The starting design was a 92-residue minibinder of two helices, for which no reliable placement was found on its target, a bacterial IS3 family transposase.

Target sequence: MQASKFAEAQKAFILKQVEEGTSVAEICRKAGIGQSTYFAWRKKYGGLLPDEMRRLKQLEDENARLKRNLADLTLDRQMVQGVVRREL

Starting design: SELEEILKKLEAALLAVINSNQALINSGEEALKKINDRVESGEITPEERGEEAARVKDEVEKKRQAYLNEFMALKKEHPKTLKELAAELAAS

Predicted structure:
């Protein structure tokens, strides 16, 4: 497989045509790539469309923020537990 | 104590949201990739890929929102932060 000359957004657009019903052979012909290149992109980018990739990234970013909130919550709970144990 | 139970409930609910979000991210990606494999094998058409993918996306969003709603409801019922609760307990 040769080094790709396509930007990531161009690859995502090419891969998106599957959702629109275009055959893989036609997609490859129009993009000027071999089918092996198409399937390598599909494997690397997971067959996810650009909007799907963006949404999953949004969920990952939200989860990172929630993990920070959990860490703060855990520290607060440990503080409360320490106080309760000392008063007993 | 009642305060310890509230704190454990809030912590458990937030952890459930986090774990559920991570599982939904992973399973959503895996489900979409499996749908693509079925298109390649000829089990389903590219048109059917679009329909099945939409159902996966919708299910992920519905489940995610349900977990967030549950946590937000608990947080709304217990508006004090755990830090504020800890300070209140320490002062008693």
């Amino acid at each position: 497989m040769q080094a790709s000359k396509f930007a990531e957004a161009q690859k995502a657009f090419i891969l998106k045509q599957v959702e629109e019903g275009t055959s893989v052979a036609e997609i490859c012909r129009k993009a000027g790539i071999g089918q092996s290149t198409y399937f390598a992109w599909r494997k690397k980018y997971g067959g996810l469309l650009p909007d799907e990739m963006r949404r999953l990234k949004q969920l990952e970013d939200e989860n990172a923020r929630l993990k920070r909130n959990l860490a703060d919550l855990t520290l607060d709970r440990q503080m409360v537990q320490g106080v309760v144990r000392r008063e007993l | 104590s009642e305060l310890e139970e509230i704190l454990k409930k809030l912590e458990a609910a937030l952890l459930a949201v986090i774990n559920s979000n991570q599982a939904l991210i992973n399973s959503g990606e895996e489900a979409l990739k499996k749908i693509n494999d079925r298109v390649e094998s000829g089990e389903i058409t590219p048109e059917e890929r679009g329909e099945e993918a939409a159902r996966v996306k919708d299910e992920v969003e519905k489940k995610r929102q349900a977990y967030l709603n549950e946590f937000m409801a608990l947080k709304k019922e217990h508006p004090k932060t755990l830090k504020e609760l800890a300070a209140e307990l320490a002062a008693s």

All structures and binding effects described here were computed, and none was measured experimentally. Each trial mutated the incumbent, the best design so far, and was compared with it. Residues belong to the binder unless marked as the target's.

## Trial 1: E4L/Q22N

These helix 1 mutations replaced an acid with leucine and shortened an amide side chain, neither of which had assignable contacts. The pair was predicted to be neutral and was not kept. The binder's placement remained uncertain.

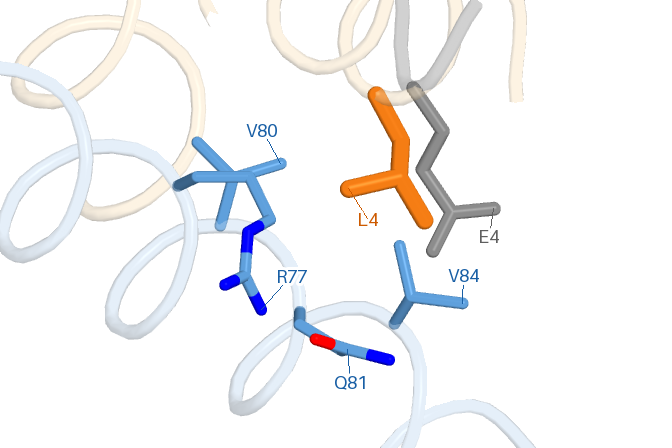
E4L near target R77, V80, Q81 and V84, with the old binder overlaid on the new pose (old side chain gray, new orange, target residues blue). In every panel, a dashed line is a polar contact in that particular model; the text follows the consensus of the predictions, so the two can differ.

## Trial 2: K57N/K83Y

Two helix 2 lysines, also without defined partners, became uncharged residues. Predicted binding was essentially unchanged, and the starting design stayed. Removing these positive charges did not settle the pose.

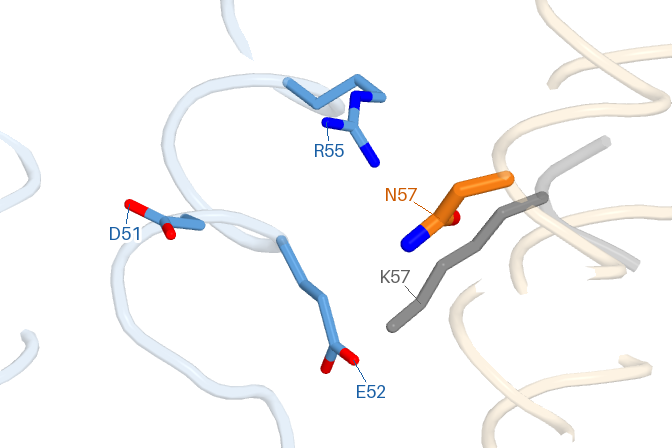
K57N beside target D51, E52 and R55.

## Trial 3: D37E/K57Q

An acid in helix 1 was lengthened and K57 became glutamine, with the earlier contacts of both unknown. The variant was predicted to bind better and became the incumbent. It adopted a defined pose, with Q57 against target R55 and E37 making no persistent contact. Removing a positive charge near that arginine may have helped, but K57N had also done so, and neither mutation can be credited alone.

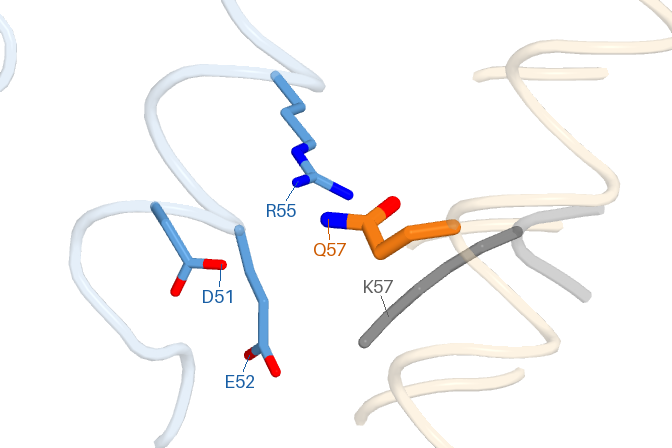
K57Q beside target D51, E52 and R55.

## Trial 4: I18R

I18, midway along helix 1, lay against target L66, K67 and L70, with a backbone hydrogen bond to target N63. Arginine here was predicted to impair binding severely and was rejected. The binder could no longer be placed reliably, probably because a long, charged side chain fits poorly against this leucine-rich surface.

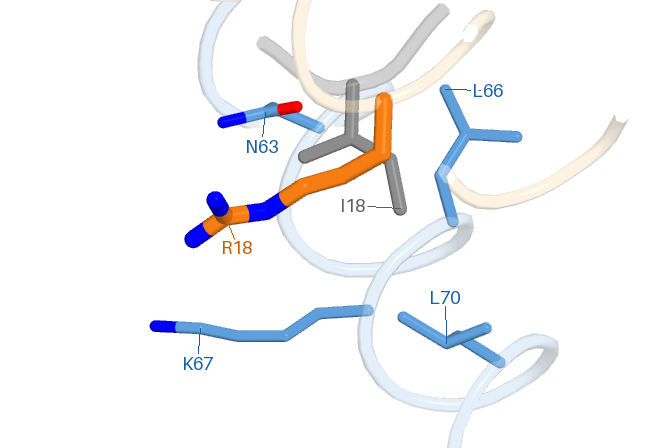
I18R among target N63, L66, K67 and L70.

## Trial 5: E4K/R49A

E4, early in helix 1, hydrogen-bonded to target Q81, while R49 in helix 2 touched target L49 and formed a salt bridge with target E52. The double mutant underperformed in silico and was dropped. K4 only grazed target Q81, A49 had no lasting partner, and the pose shifted, with contacts lost at E29, L32 and N36. The two mutations' effects could not be separated.

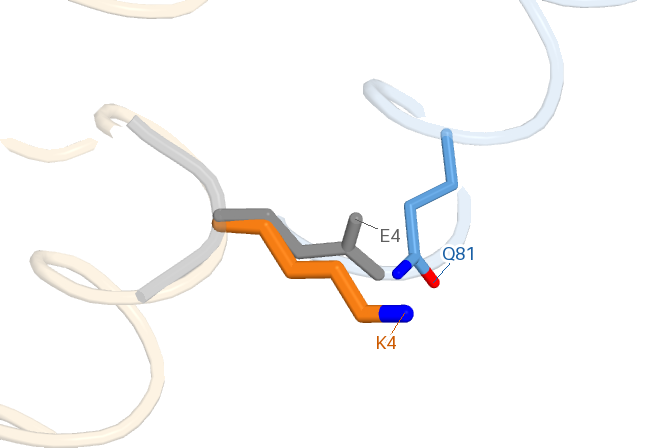
E4K near target Q81, with the old binder overlaid on the new pose.

## Trial 6: N36K

Late in helix 1, N36 hydrogen-bonded to the backbone of G47 in a target loop. Lysine was predicted to destabilize the complex, so asparagine stayed. K36 touched target L49 but came close to target K16, and L32 moved from target L48 to L56. Repulsion between the lysines is a plausible cause.

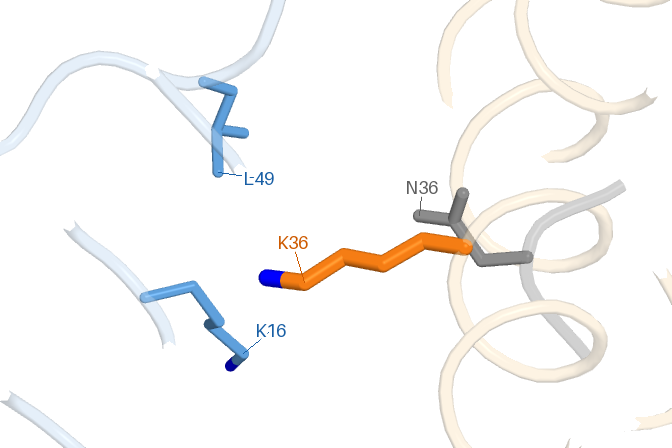
N36K near target K16 and L49, with the old binder overlaid on the new pose.

## Trial 7: E29Y

E29 in helix 1 rested on target L56, near the similarly charged target E60. Tyrosine was predicted to improve binding and was carried forward. It contacted target K44, Y45, L48 and L56 and hydrogen-bonded to target E60. The gain probably came from filling a partly hydrophobic site while exchanging repulsion for a hydrogen bond.

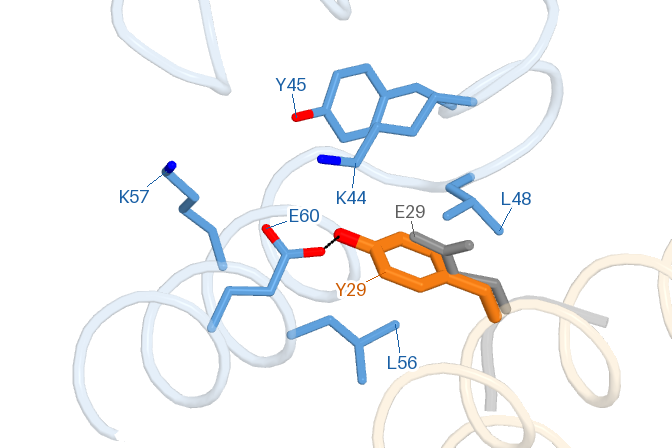
E29Y among target K44, Y45, L48, L56 and E60.

## Trial 8: N21Y

N21, central in helix 1, touched target L59 and hydrogen-bonded to target N63. The tyrosine variant outperformed the incumbent in silico and replaced it. Y21 spanned target L59, E62, N63 and L66, hydrogen-bonding to the glutamate. Elsewhere, E4 and E61 gained salt bridges with target R85 and R55, respectively, while K8 approached target R77 and L7, E11 and L14 lost some packing. A ring reaching both leucines, tipped with a hydroxyl, likely suited this mixed surface.

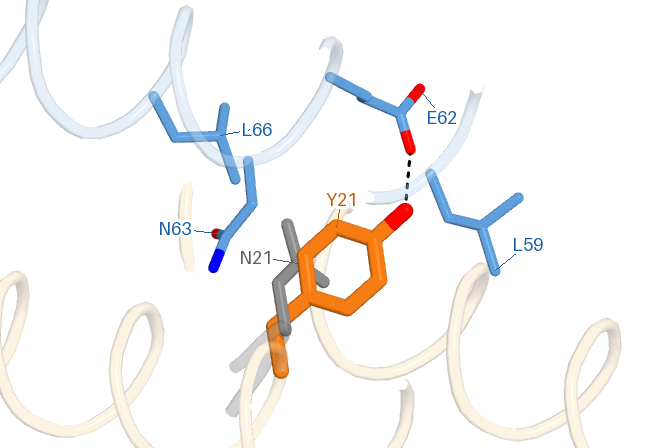
N21Y against target L59, E62, N63 and L66.

## Trial 9: Y21V/L82Y

Valine replaced Y21, which spanned target L59 to L66, and tyrosine replaced L82 in helix 2, which only brushed target D76. Together they were predicted to be deleterious and were discarded. Y82 lay against target L73 and D76, but V21 reached only target N63. Losses at position 21 may have outweighed the added packing, although neither mutation was tested alone.

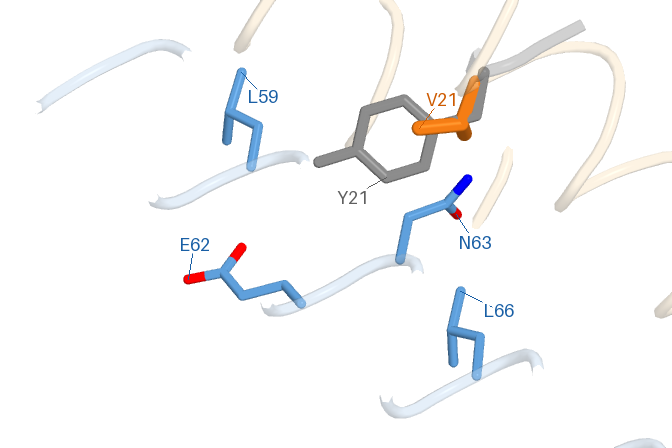
Y21V against target L59, E62, N63 and L66.

## Trial 10: V39L

V39, near the end of helix 1, had no persistent target contact. Leucine made no appreciable difference to predicted binding and was not adopted. It too stayed off the interface. The hydrogen bond from N36 to target G47 disappeared, suggesting that this bond was dispensable.

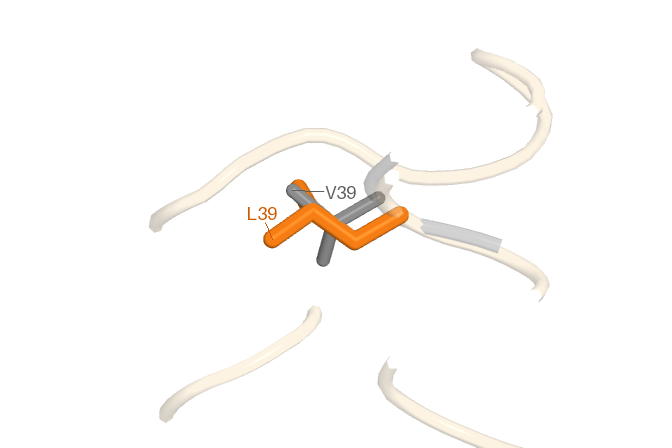
V39L, with no target residue near enough to draw.

## Trial 11: I25V/Y29H

Both helix 1 side chains were made smaller. I25 had touched target L59 and E60, and Y29 had filled the site between target Y45 and E60. This variant was predicted to bind worse and was set aside. V25 kept only target L59, while H29 hydrogen-bonded to the backbone of target K44 but lost target Y45 and E60. Reduced coverage at either position could account for the result.

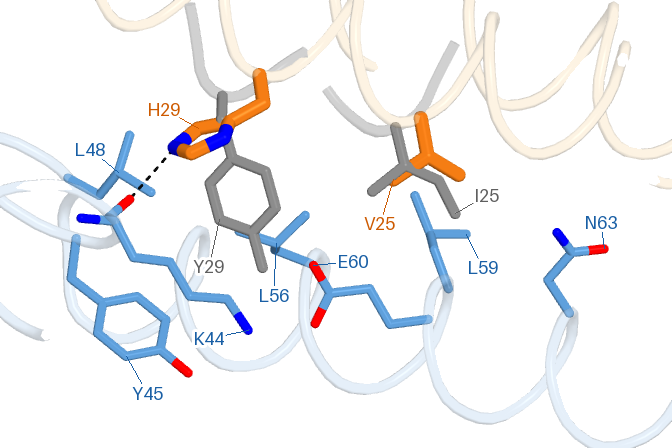
I25V/Y29H among target K44, Y45, L48, L56, L59 and E60.

## Trial 12: R64W

R64 in helix 2 touched target L59 and formed a salt bridge with target E62, despite lying near target R55. Tryptophan was predicted to be strongly deleterious and was rejected. W64 contacted target L59 and E62 without pairing with the charge, and Y21 lost its contact with that leucine. The missing salt bridge and disturbed packing probably outweighed any relief of repulsion.

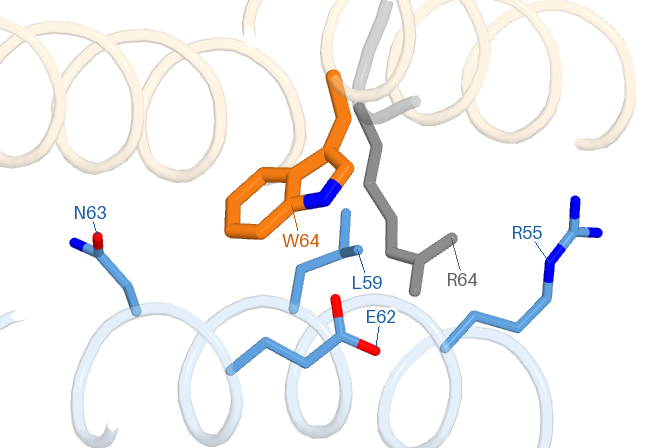
R64W near target R55, L59, E62 and N63.

## Trial 13: Y21T

Threonine replaced the tyrosine that bridged target L59 and L66 and bonded to target E62. The mutation was predicted to impair binding, and Y21 was retained. T21 touched only target N63, suggesting that a hydroxyl on so short a side chain could not substitute for the ring's reach.

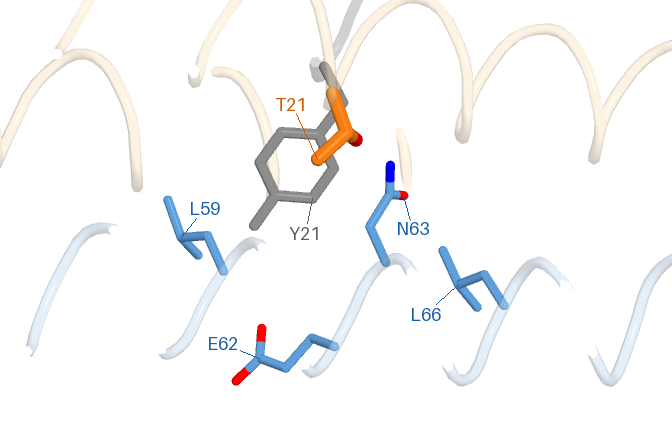
Y21T against target L59, E62, N63 and L66.

## Trial 14: E5A/K8L

Early in helix 1, E5 had no regular partner, whereas K8 lay against the positively charged target R77. The pair was predicted to be beneficial, and both mutations entered the incumbent. A5 remained off the interface, L8 only skimmed the arginine, and E4 lost its salt bridge with target R85. Relief of repulsion seems likelier than added packing as an explanation, though alanine may also have favored the helix.

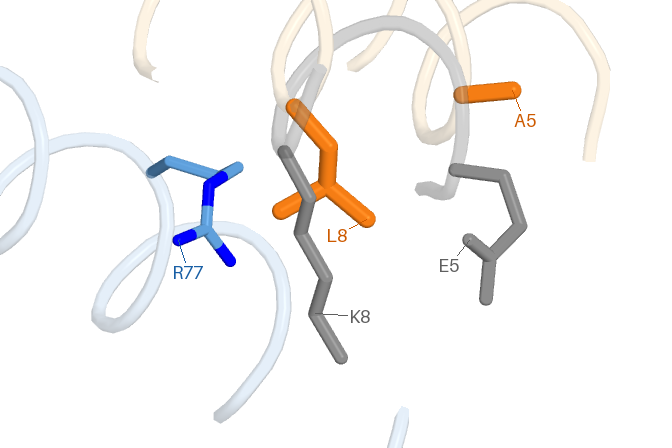
E5A/K8L near target R77.

## Trial 15: Y21M

Flexible, nonpolar methionine replaced Y21 over target L59, E62, N63 and L66. The variant was predicted to bind far worse and was dropped. M21 made only glancing contact with target N63 and L66, so hydrophobicity alone appeared insufficient. The contacts do not explain why the penalty exceeded that of threonine.

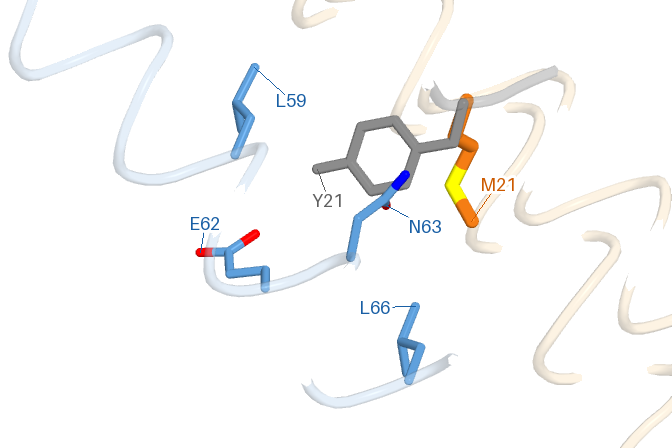
Y21M against target L59, E62, N63 and L66.

## Trial 16: Y21H

Histidine put a smaller aromatic ring where Y21 covered target L59 to L66. It underperformed in silico, leaving the incumbent in place. H21 held target L59 and N63 but missed target E62 and L66, probably because it lacked tyrosine's length.

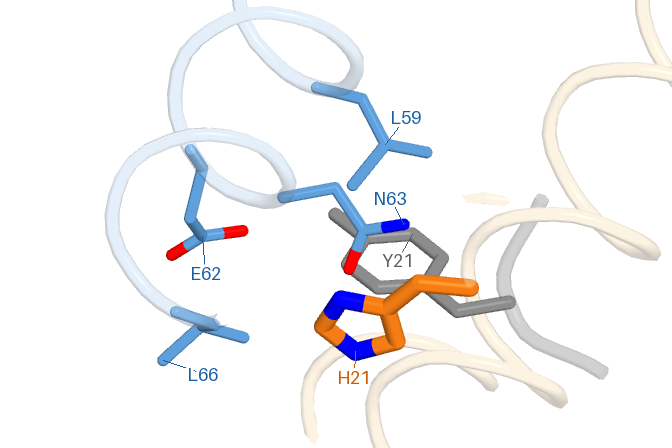
Y21H against target L59, E62, N63 and L66.

## Trial 17: Y21L/A86R

Leucine replaced Y21, the partner of target E62, and arginine replaced A86, which lightly touched target V80 from late in helix 2. The combination was predicted to destabilize the complex and was not kept. R86 formed a salt bridge with target D76, but L21 contacted only target N63, and E61 lost its bridge to target R55. Given the other substitutions at position 21, loss of tyrosine was the likelier cause.

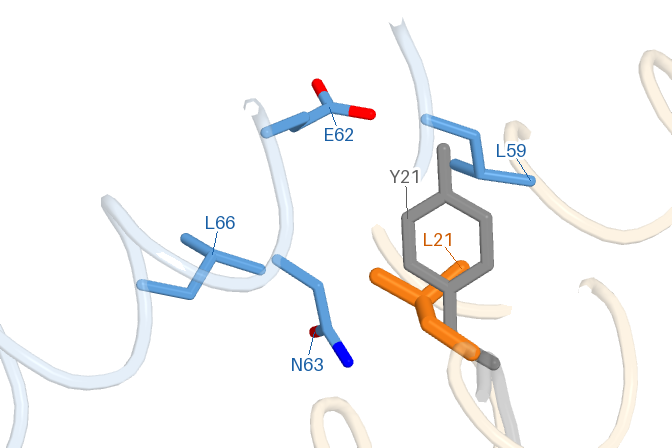
Y21L against target L59, E62, N63 and L66.

## Trial 18: R49E

This mutation reversed the charge of R49, which touched target L49 and paired with target E52. It was predicted to be neutral, and arginine stayed. E49 formed a salt bridge with target R42 instead, so one ion pair may have compensated for the other.

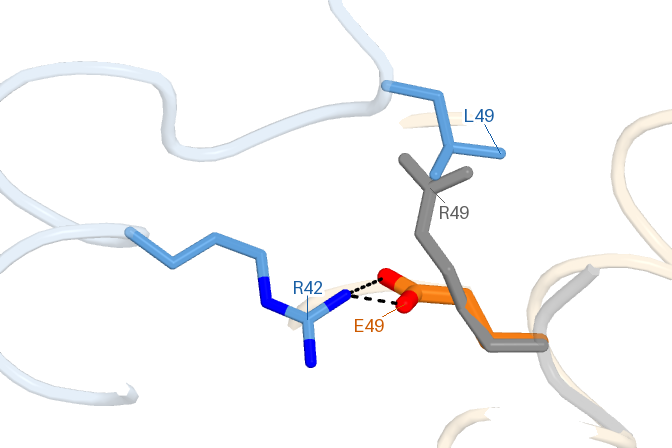
R49E near target R42 and L49, with the old binder overlaid on the new pose.

## The final design and the target's preferences

The best design, from trial 14, carried E5A/K8L/N21Y/E29Y/D37E/K57Q. It had a confidently modelled interface and was predicted to bind far better than the starting design.

Final sequence: SELEAILLKLEAALLAVINSYQALINSGYEALKKINERVESGEITPEERGEEAARVQDEVEKKRQAYLNEFMALKKEHPKTLKELAAELAAS

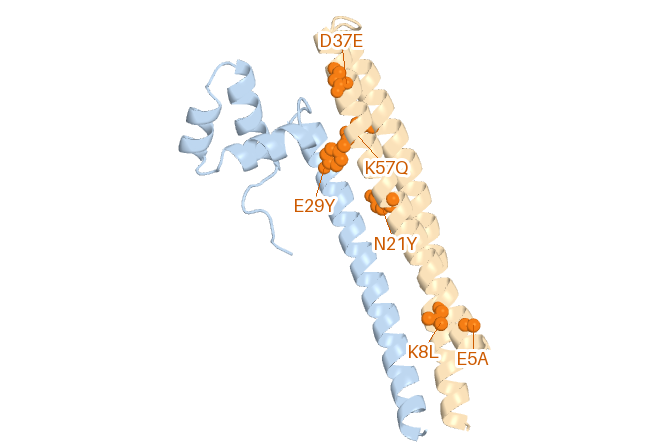
The final complex, with the target pale blue, the binder pale orange and side chains differing from the start as orange spheres.

The predictions favor a hydrophobic stripe along the target's leucine-rich helix. L14, L15, I18 and I25 in helix 1 covered target L59, L66 and L70, while L68, F71, H78, L82, L85 and L89 in helix 2 extended the packing to target V84. Polar contacts bordered this stripe, including salt bridges from E11 to target R77 and from E61 to target R55, although most of these positions were never varied.

Among those tested, the predictions favor a nonpolar side chain at 18, arginine at 64 to pair with target E62, and tyrosines at 21 and 29, whose rings cover leucines while their hydroxyls reach target E62 and E60. An uncharged residue at 8 and glutamine at 57 are supported only by paired mutations, and position 49 tolerated either charge. The predictions argue against arginine at 18, tryptophan at 64, smaller or nonaromatic replacements for Y21, and lysine beside target K16 or, less certainly, target R77.